Student: The target is the archaeal small ribosomal subunit protein eS17: MGNIRQTYIKRVAIDLIRHYPNDFNGDFANNKRKVLELTDLGVPVEGGEYHATYKKLANRIAGYTVRYVKRKRGT

The starting nanobody, numbered sequentially, is: QVQLVESGGGLVQPGGRLRLSCAASGFPFIFWEMQWYRQSPGTERELVAAISGIIGRTDYGDSVKGRFTISRDNAKTTVYLEMNSLKPEDTATYYCSAKVSGRHYWGRGTQVTVSS

The two are predicted to dock like this:
Amino acid sequence: MGNIRQTYIKRVAIDLIRHYPNDFNGDFANNKRKVLELTDLGVPVEGGEYHATYKKLANRIAGYTVRYVKRKRGT
Amino acid sequence: QVQLVESGGGLVQPGGRLRLSCAASGFPFIFWEMQWYRQSPGTERELVAAISGIIGRTDYGDSVKGRFTISRDNAKTTVYLEMNSLKPEDTATYYCSAKVSGRHYWGRGTQVTVSS
Repeated sequence: MGNIRQTYIKRVAIDLIRHYPNDFNGDFANNKRKVLELTDLGVPVEGGEYHATYKKLANRIAGYTVRYVKRKRGT
Repeated sequence: QVQLVESGGGLVQPGGRLRLSCAASGFPFIFWEMQWYRQSPGTERELVAAISGIIGRTDYGDSVKGRFTISRDNAKTTVYLEMNSLKPEDTATYYCSAKVSGRHYWGRGTQVTVSS
């Protein structure tokens, strides 16, 4: 994965919320599932769950979506 | 609805060049992996090249490495396949594919024929 910059993480997170405003909330577990479901970072596995191809990157994006939602929506 | 429209195919001599385009719509292009596949009669579809959305990583089939280049333009929601040093064995129908969460969506294909 190399040196993924924080500004890129923020941009991806904001773009996700722009495309899917109702799918992200203040819950990290929900948001990580949505990052994996809605992007090419996730691969489906048994039971309707997703495996992260790039776990640290997925976590960072999901974490920022939580912070963004709480800041913009007060939730 | 996902739509993928390939163009740029045609007849070209061995050693020639072609550039394929795939115009995409109906999905969030920047988050999805884009791929080119090809198929000759009597064979299975084979992966030619792939480019990820988030990471930007490219991958190539062994028979095309060094000759083909995949790229994407997120502003135009278009993926390209630059094909150089074409050989008769590259003759096939080339398909654009979009992939997310293990699902593939397919274009209808464009014919590339390499023949003297």

Tutor: Every structure and binding outcome here is a computed prediction, not a measurement.

Student: The binder's Ser101, in CDR3, hydrogen-bonds to the backbone of target Glu37. Is Ser101→Gly worth synthesizing for tighter binding?

Tutor: Probably not; predicted binding looks unchanged. Glycine loses the bond and only grazes target Pro44 and Tyr50, while binder Ile54 gains packing on target Tyr8. The bond seems dispensable. The starting sequence remains the working design.

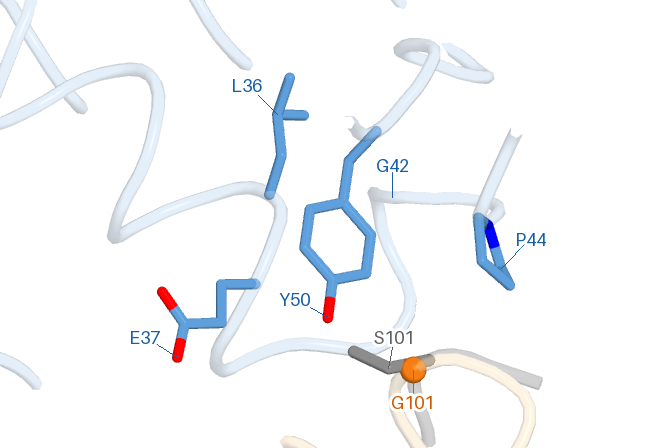
Ser101→Gly near target Glu37, Pro44 and Tyr50, with the old side chain gray, the new residue orange and the target blue. The close-ups each come from a single predicted structure, whose polar contacts are dashed; some don't hold up in repeat predictions, and the text doesn't count them.

Student: In CDR1, Pro28 rests on target His19 and Tyr20, and Glu33 brushes target Asp40. Do Pro28→Gly and Glu33→Pro make a weaker binder?

Tutor: Yes, a weaker one, as modelled. Pro33 packs on Asp40, but Gly28 hardly reaches His19, and several CDR2 and CDR3 contacts go. Moving a rigid proline may reshape the loop, though either mutation could be responsible.

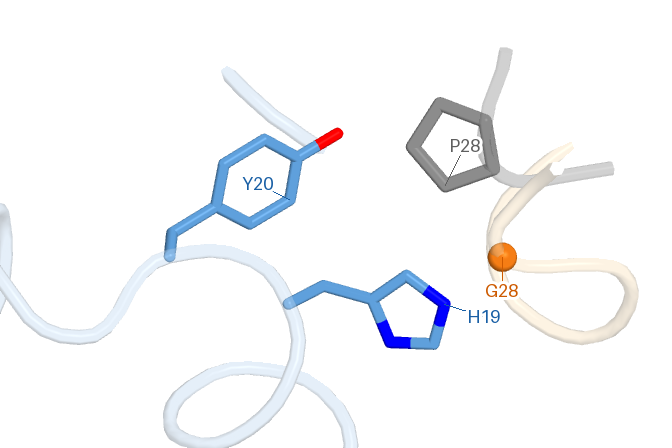
Pro28→Gly beside target His19 and Tyr20.

Student: Phe31, also in CDR1, lies against target Asp15, Leu16, His19, Tyr20 and Thr39, with a backbone hydrogen bond to Asp40. Should I expect Phe31→Thr, plus Pro28→Ile next to it, to leave binding intact or change it?

Tutor: Expect a change, much for the worse. No reliable bound arrangement emerges. Threonine probably cannot fill the ring's space, but Ile28 may share the blame.

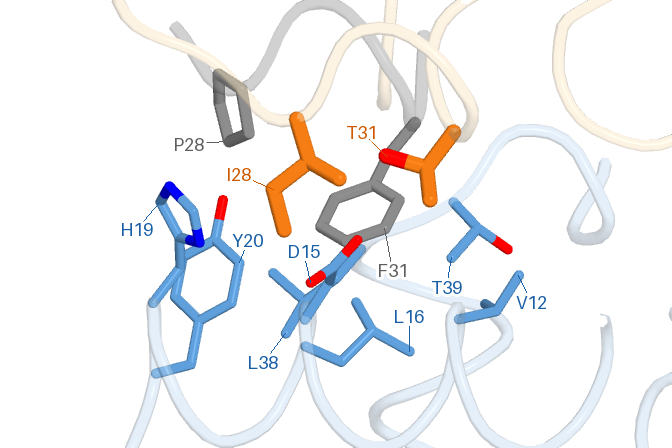
Phe31→Thr and Pro28→Ile by target Leu16, His19 and Tyr20.

Student: Ile54 in CDR2 packs on target Val12 and Leu41, its backbone bonding to Tyr8. Val100 in CDR3 touches target Thr39. Do Ile54→Asn and Val100→Lys impair binding?

Tutor: Yes, predicted binding is impaired. The binder shifts: Asn54 bonds to target Asp15, and Lys100 to the backbone of Leu36, Thr39 and Gly42, but Pro28 leaves His19 and Tyr20. The new polar contacts apparently fail to repay the lost packing.

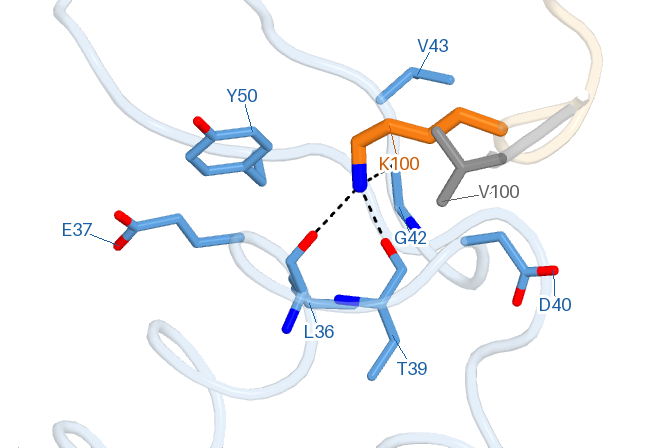
Val100→Lys near target Leu36, Thr39 and Gly42, with the old binder laid onto the new pose.

Student: What is the net effect of Phe31→Tyr alone, on the ring nestled among target Leu16, His19 and Tyr20?

Tutor: A large predicted loss, with no trustworthy pose. Tyrosine adds only a hydroxyl, so I infer a snug, nonpolar site that cannot accommodate it.

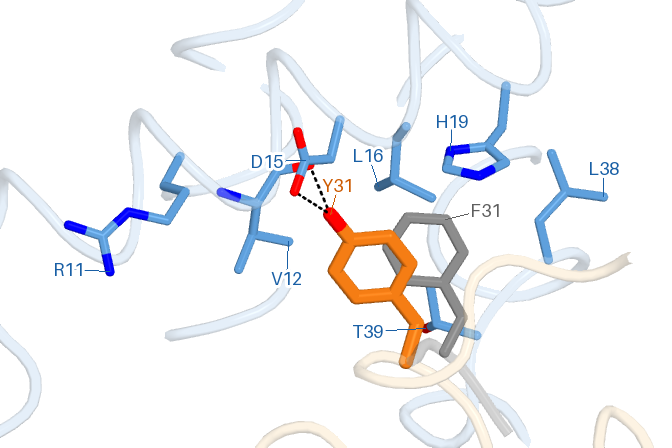
Phe31→Tyr among target Asp15, Leu16, His19 and Thr39.

Student: Ile54 contacts target Val12 and Leu41, and Ser101 the Glu37 backbone. If Ile54→Phe and Ser101→Asn were the only differences, would binding stay the same?

Tutor: No, it is predicted to fall sharply. Both positions keep their contacts and Phe54 adds target Thr39, although binder Val100 loses it. The ring may be too bulky, but the contacts do not explain so large a drop.

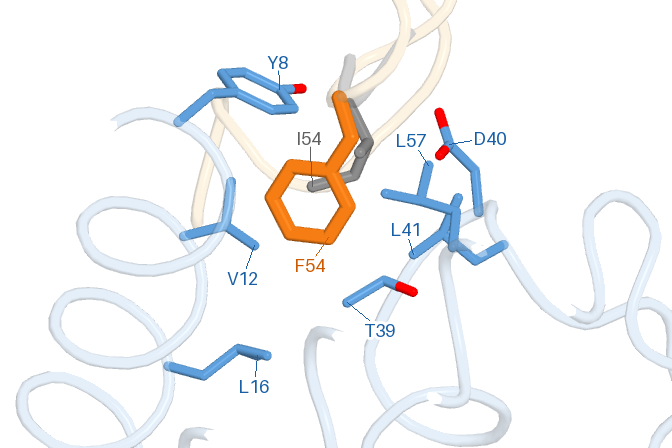
Ile54→Phe near target Tyr8, Val12, Thr39 and Leu41.

Student: Ser52 in CDR2 only skims target Asp40. Is Ser52→Thr worth making?

Tutor: Yes, likely worth it: predicted binding improves, and this becomes the working design. Threonine also only skims Asp40, so contacts offer no explanation. Its branched side chain might steady the loop.

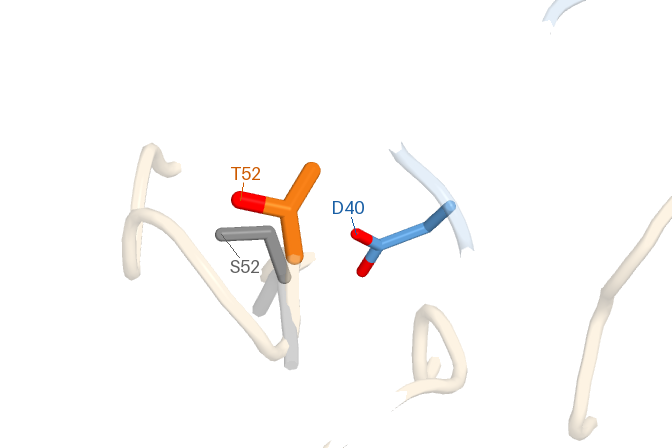
Ser52→Thr beside target Asp40.

Student: Ile54 now packs on target Thr39 and Leu41, still bonding to Tyr8. Does Ile54→Leu weaken the binder?

Tutor: Yes, it is predicted to be weaker. Leucine keeps those contacts and adds target Val12, while neighboring binder Ile55 loses target Met1. Isoleucine's particular shape seems to matter, beyond being hydrophobic.

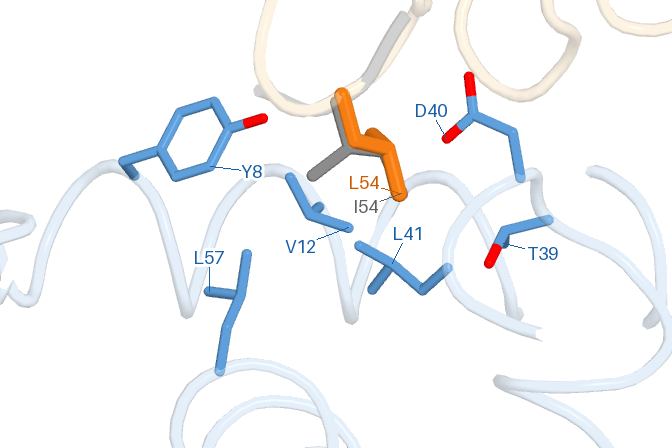
Ile54→Leu near target Val12, Thr39 and Leu41.

Student: Gly53 in CDR2 bonds through its backbone to target Asp40, and Ser101 to the backbone of Glu37. Would Gly53→Trp with Ser101→His leave binding intact?

Tutor: No, the prediction is far worse, with no convincing complex. Both put rings where small residues sit, so crowding is plausible at either position.

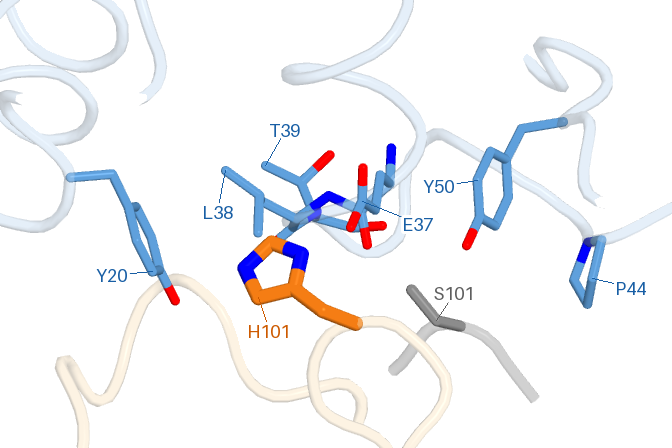
Ser101→His near target Glu37, Pro44 and Tyr50, with the variant laid onto the earlier design's pose.

Student: Ile30 in CDR1 leans on target Asp15, and Gly102 in CDR3 scarcely meets target Pro44. Do Ile30→Gln and Gly102→Arg impair binding?

Tutor: No, they improve predicted binding, and both enter the working design. Gln30 only brushes Asp15 and His19, while Arg102 packs on Pro44 and bonds to the target's Val45 backbone. Ser101 switches its bond to target Tyr50, and Ile54 gains a backbone bond to Asp40. Arginine's reach to the target's strands may help, but neither mutation is tested alone.

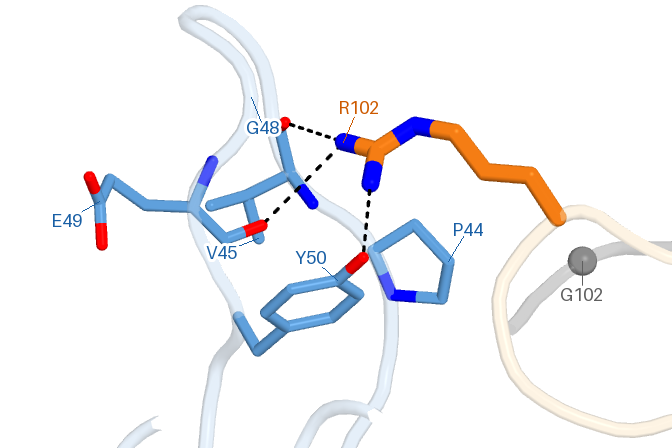
Gly102→Arg near target Pro44, Val45 and Tyr50.

Student: Gln30 has that light touch on Asp15 and His19, and Ile55 in CDR2 packs on target Met1, Tyr54 and Leu57. What is the net effect of Gln30→Arg and Ile55→Leu?

Tutor: Essentially none is predicted, so neither is kept. Arg30 forms a salt bridge with Asp15 and a hydrogen bond to target Tyr8; Leu55 holds Tyr54 and Leu57 but loses Met1. The effects may cancel, or the salt bridge may barely repay the water it displaces.

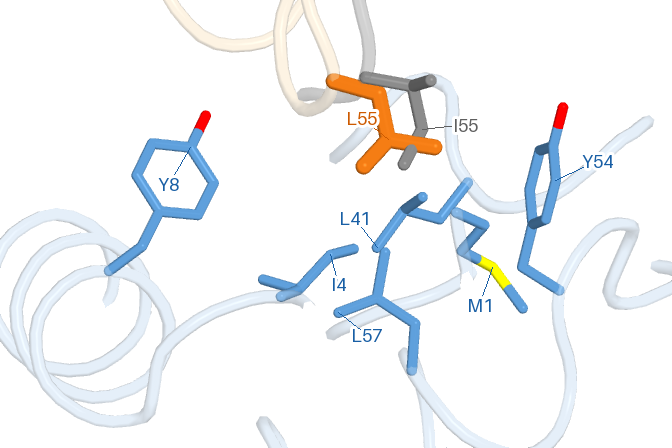
Ile55→Leu near target Met1, Tyr54 and Leu57.

Student: Glu33 now has a backbone bond to target Asp40, and Arg102 engages Pro44 and Val45. With Glu33→His and Arg102→Phe, would binding remain the same?

Tutor: No, it would drop steeply, by prediction. His33 packs on Asp40, and Phe102 on Pro44 and Tyr50, but both hydrogen bonds vanish. Ring packing seems a poor substitute at one or both sites.

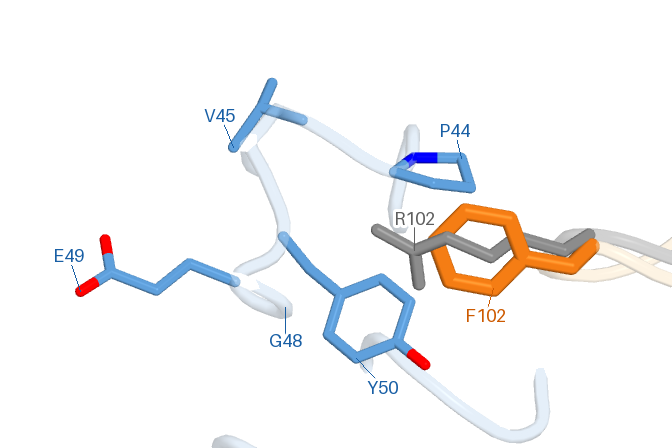
Arg102→Phe near target Pro44, Val45 and Tyr50.

Student: Gly53 bonds to target Asp40, and Ser101 to target Tyr50. Is a variant with Gly53→Ala and Ser101→Thr worth synthesizing?

Tutor: Probably not; computed binding is about level. Ala53 retains the backbone bond, and Thr101 trades its bond for packing on target Glu37, Pro44 and Tyr50. An extra methyl at each position appears tolerable.

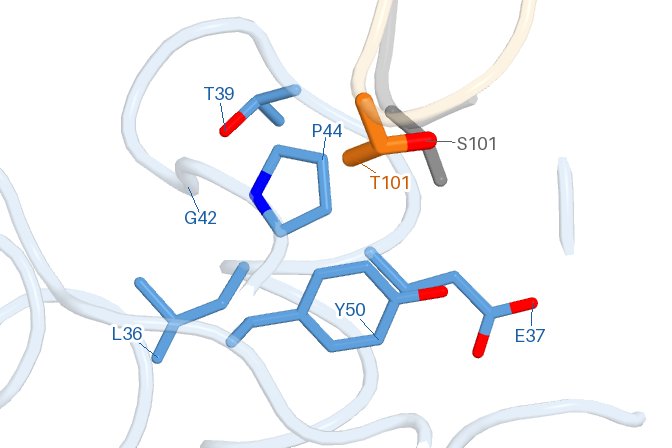
Ser101→Thr near target Glu37, Pro44 and Tyr50.

Student: Glu33 has its Asp40 bond, and Arg57 in CDR2 hydrogen-bonds to target Tyr54. Do Glu33→Tyr and Arg57→Asn give a weaker binder?

Tutor: Yes, weaker in the prediction. Asn57 still bonds to Tyr54, but Tyr33 hardly contacts Asp40. Every trial replacing Glu33 has lost ground, which suggests it matters, though each carries a second mutation.

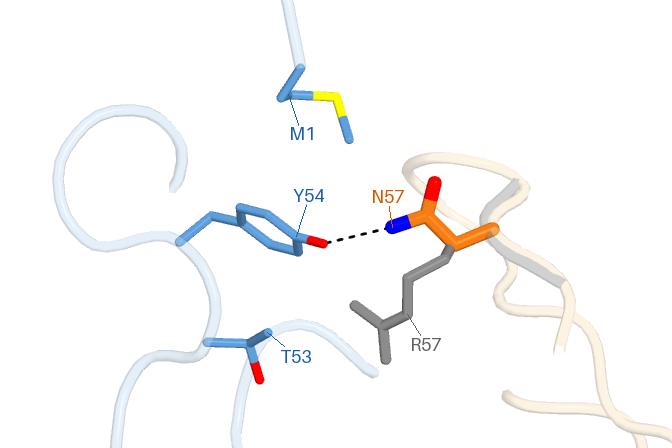
Arg57→Asn near target Tyr54.

Student: Trp32 in CDR1 grazes target Tyr20, Leu38 and Asp40, and Ile55 sits on Met1, Tyr54 and Leu57. Should I expect Trp32→His and Ile55→Leu to change binding?

Tutor: Yes, expect a change for the better, and both join the working design. His32 lightly touches target Leu38, Thr39 and Asp40, while Leu55 keeps Tyr54 and Leu57. Arg102 gains a bond to the target's Gly48 backbone, though Val100 and Ser101 lose contacts. Leu55 brought no gain alongside Arg30, hinting that the smaller ring at 32 helps, but no variant isolates it.

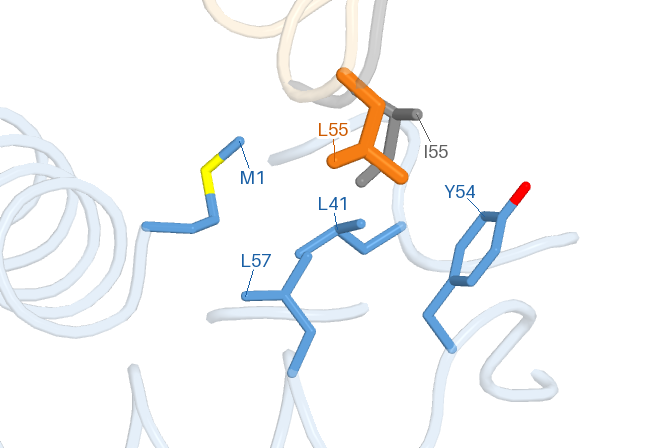
Ile55→Leu beside target Leu41, Tyr54 and Leu57.

Student: Leu55 packs on target Tyr54 and Leu57. Arg102 now packs on Pro44, Gly48 and Tyr50, and bonds to Tyr50 and the backbone of Val45, Gly48 and Glu49. Do Leu55→Thr and Arg102→Met impair binding?

Tutor: Yes, modelled binding suffers. Thr55 loses Leu57, and Met102 stays against Pro44 and Tyr50 without any hydrogen bonds. Methionine has length but lacks arginine's donors, and threonine offers less nonpolar surface; either could account for it.

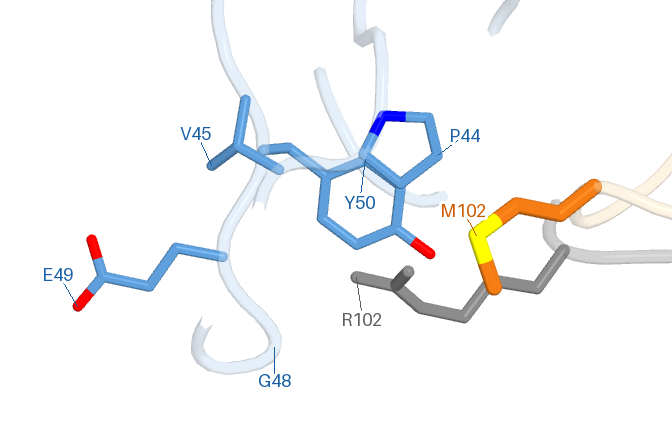
Arg102→Met near target Pro44, Val45, Gly48, Glu49 and Tyr50.

Student: Pro28 and Phe31 still cover target His19 and Tyr20, with Phe31 also on Asp15, Leu16 and Thr39. What is the net effect of Pro28→Asp and Phe31→Asp?

Tutor: A heavy predicted loss, leaving no dependable pose. Burying carboxylates on this patch, close to the target's own Asp15, is probably costly.

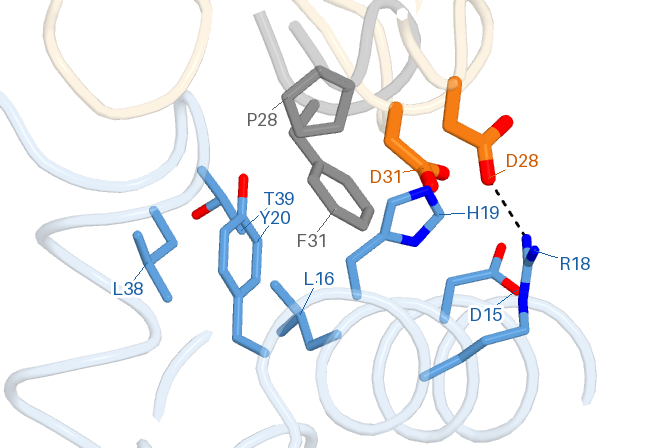
Phe31→Asp and Pro28→Asp near target Asp15, Leu16, His19 and Tyr20.

Student: If Phe31→Ser, on that same patch, were the only difference, would binding remain the same?

Tutor: No, it is predicted to decrease greatly. Serine keeps the Asp40 backbone bond and the Thr39 contact, but loses Asp15, Leu16, His19 and Tyr20. The backbone bond apparently cannot make up for the missing ring.

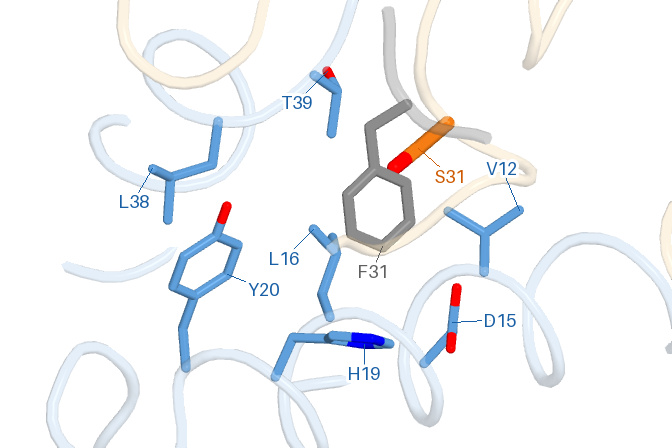
Phe31→Ser among target Asp15, Leu16, His19, Tyr20 and Thr39.

Student: Which design comes out best overall?

Tutor: The one carrying Ile30→Gln, Trp32→His, Ser52→Thr, Ile55→Leu and Gly102→Arg. It is predicted to bind far better than the start, with a confidently modelled interface: QVQLVESGGGLVQPGGRLRLSCAASGFPFQFHEMQWYRQSPGTERELVAAITGILGRTDYGDSVKGRFTISRDNAKTTVYLEMNSLKPEDTATYYCSAKVSRRHYWGRGTQVTVSS

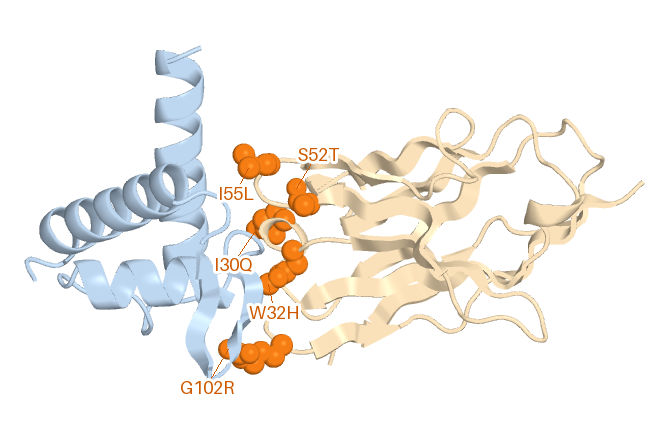
The final complex, with the target pale blue, the binder pale orange and side chains that differ from the start as orange spheres.

Student: So what does this target want from a binder?

Tutor: The predictions favor, above all, phenylalanine at binder position 31, against the target's helical Asp15, Leu16 and His19 and nearby Tyr20, with Pro28 alongside. They favor keeping the backbone bonds from binder 31, 33, 53 and 54 to target Asp40, and threonine at 52. Position 54 prefers isoleucine, on target Thr39 and Leu41, while 55 suits leucine or isoleucine, on target Tyr54 and Leu57.

On evidence from paired mutations, they also favor Arg102 bonding to the target's strand backbone, Gln30 near target Asp15, histidine at 32, glutamate at 33, and small residues at 53 and 101. They argue against polar or smaller replacements for Phe31, even tyrosine, against bulky rings at 53 or 54, and against giving up nonpolar packing just to add hydrogen bonds.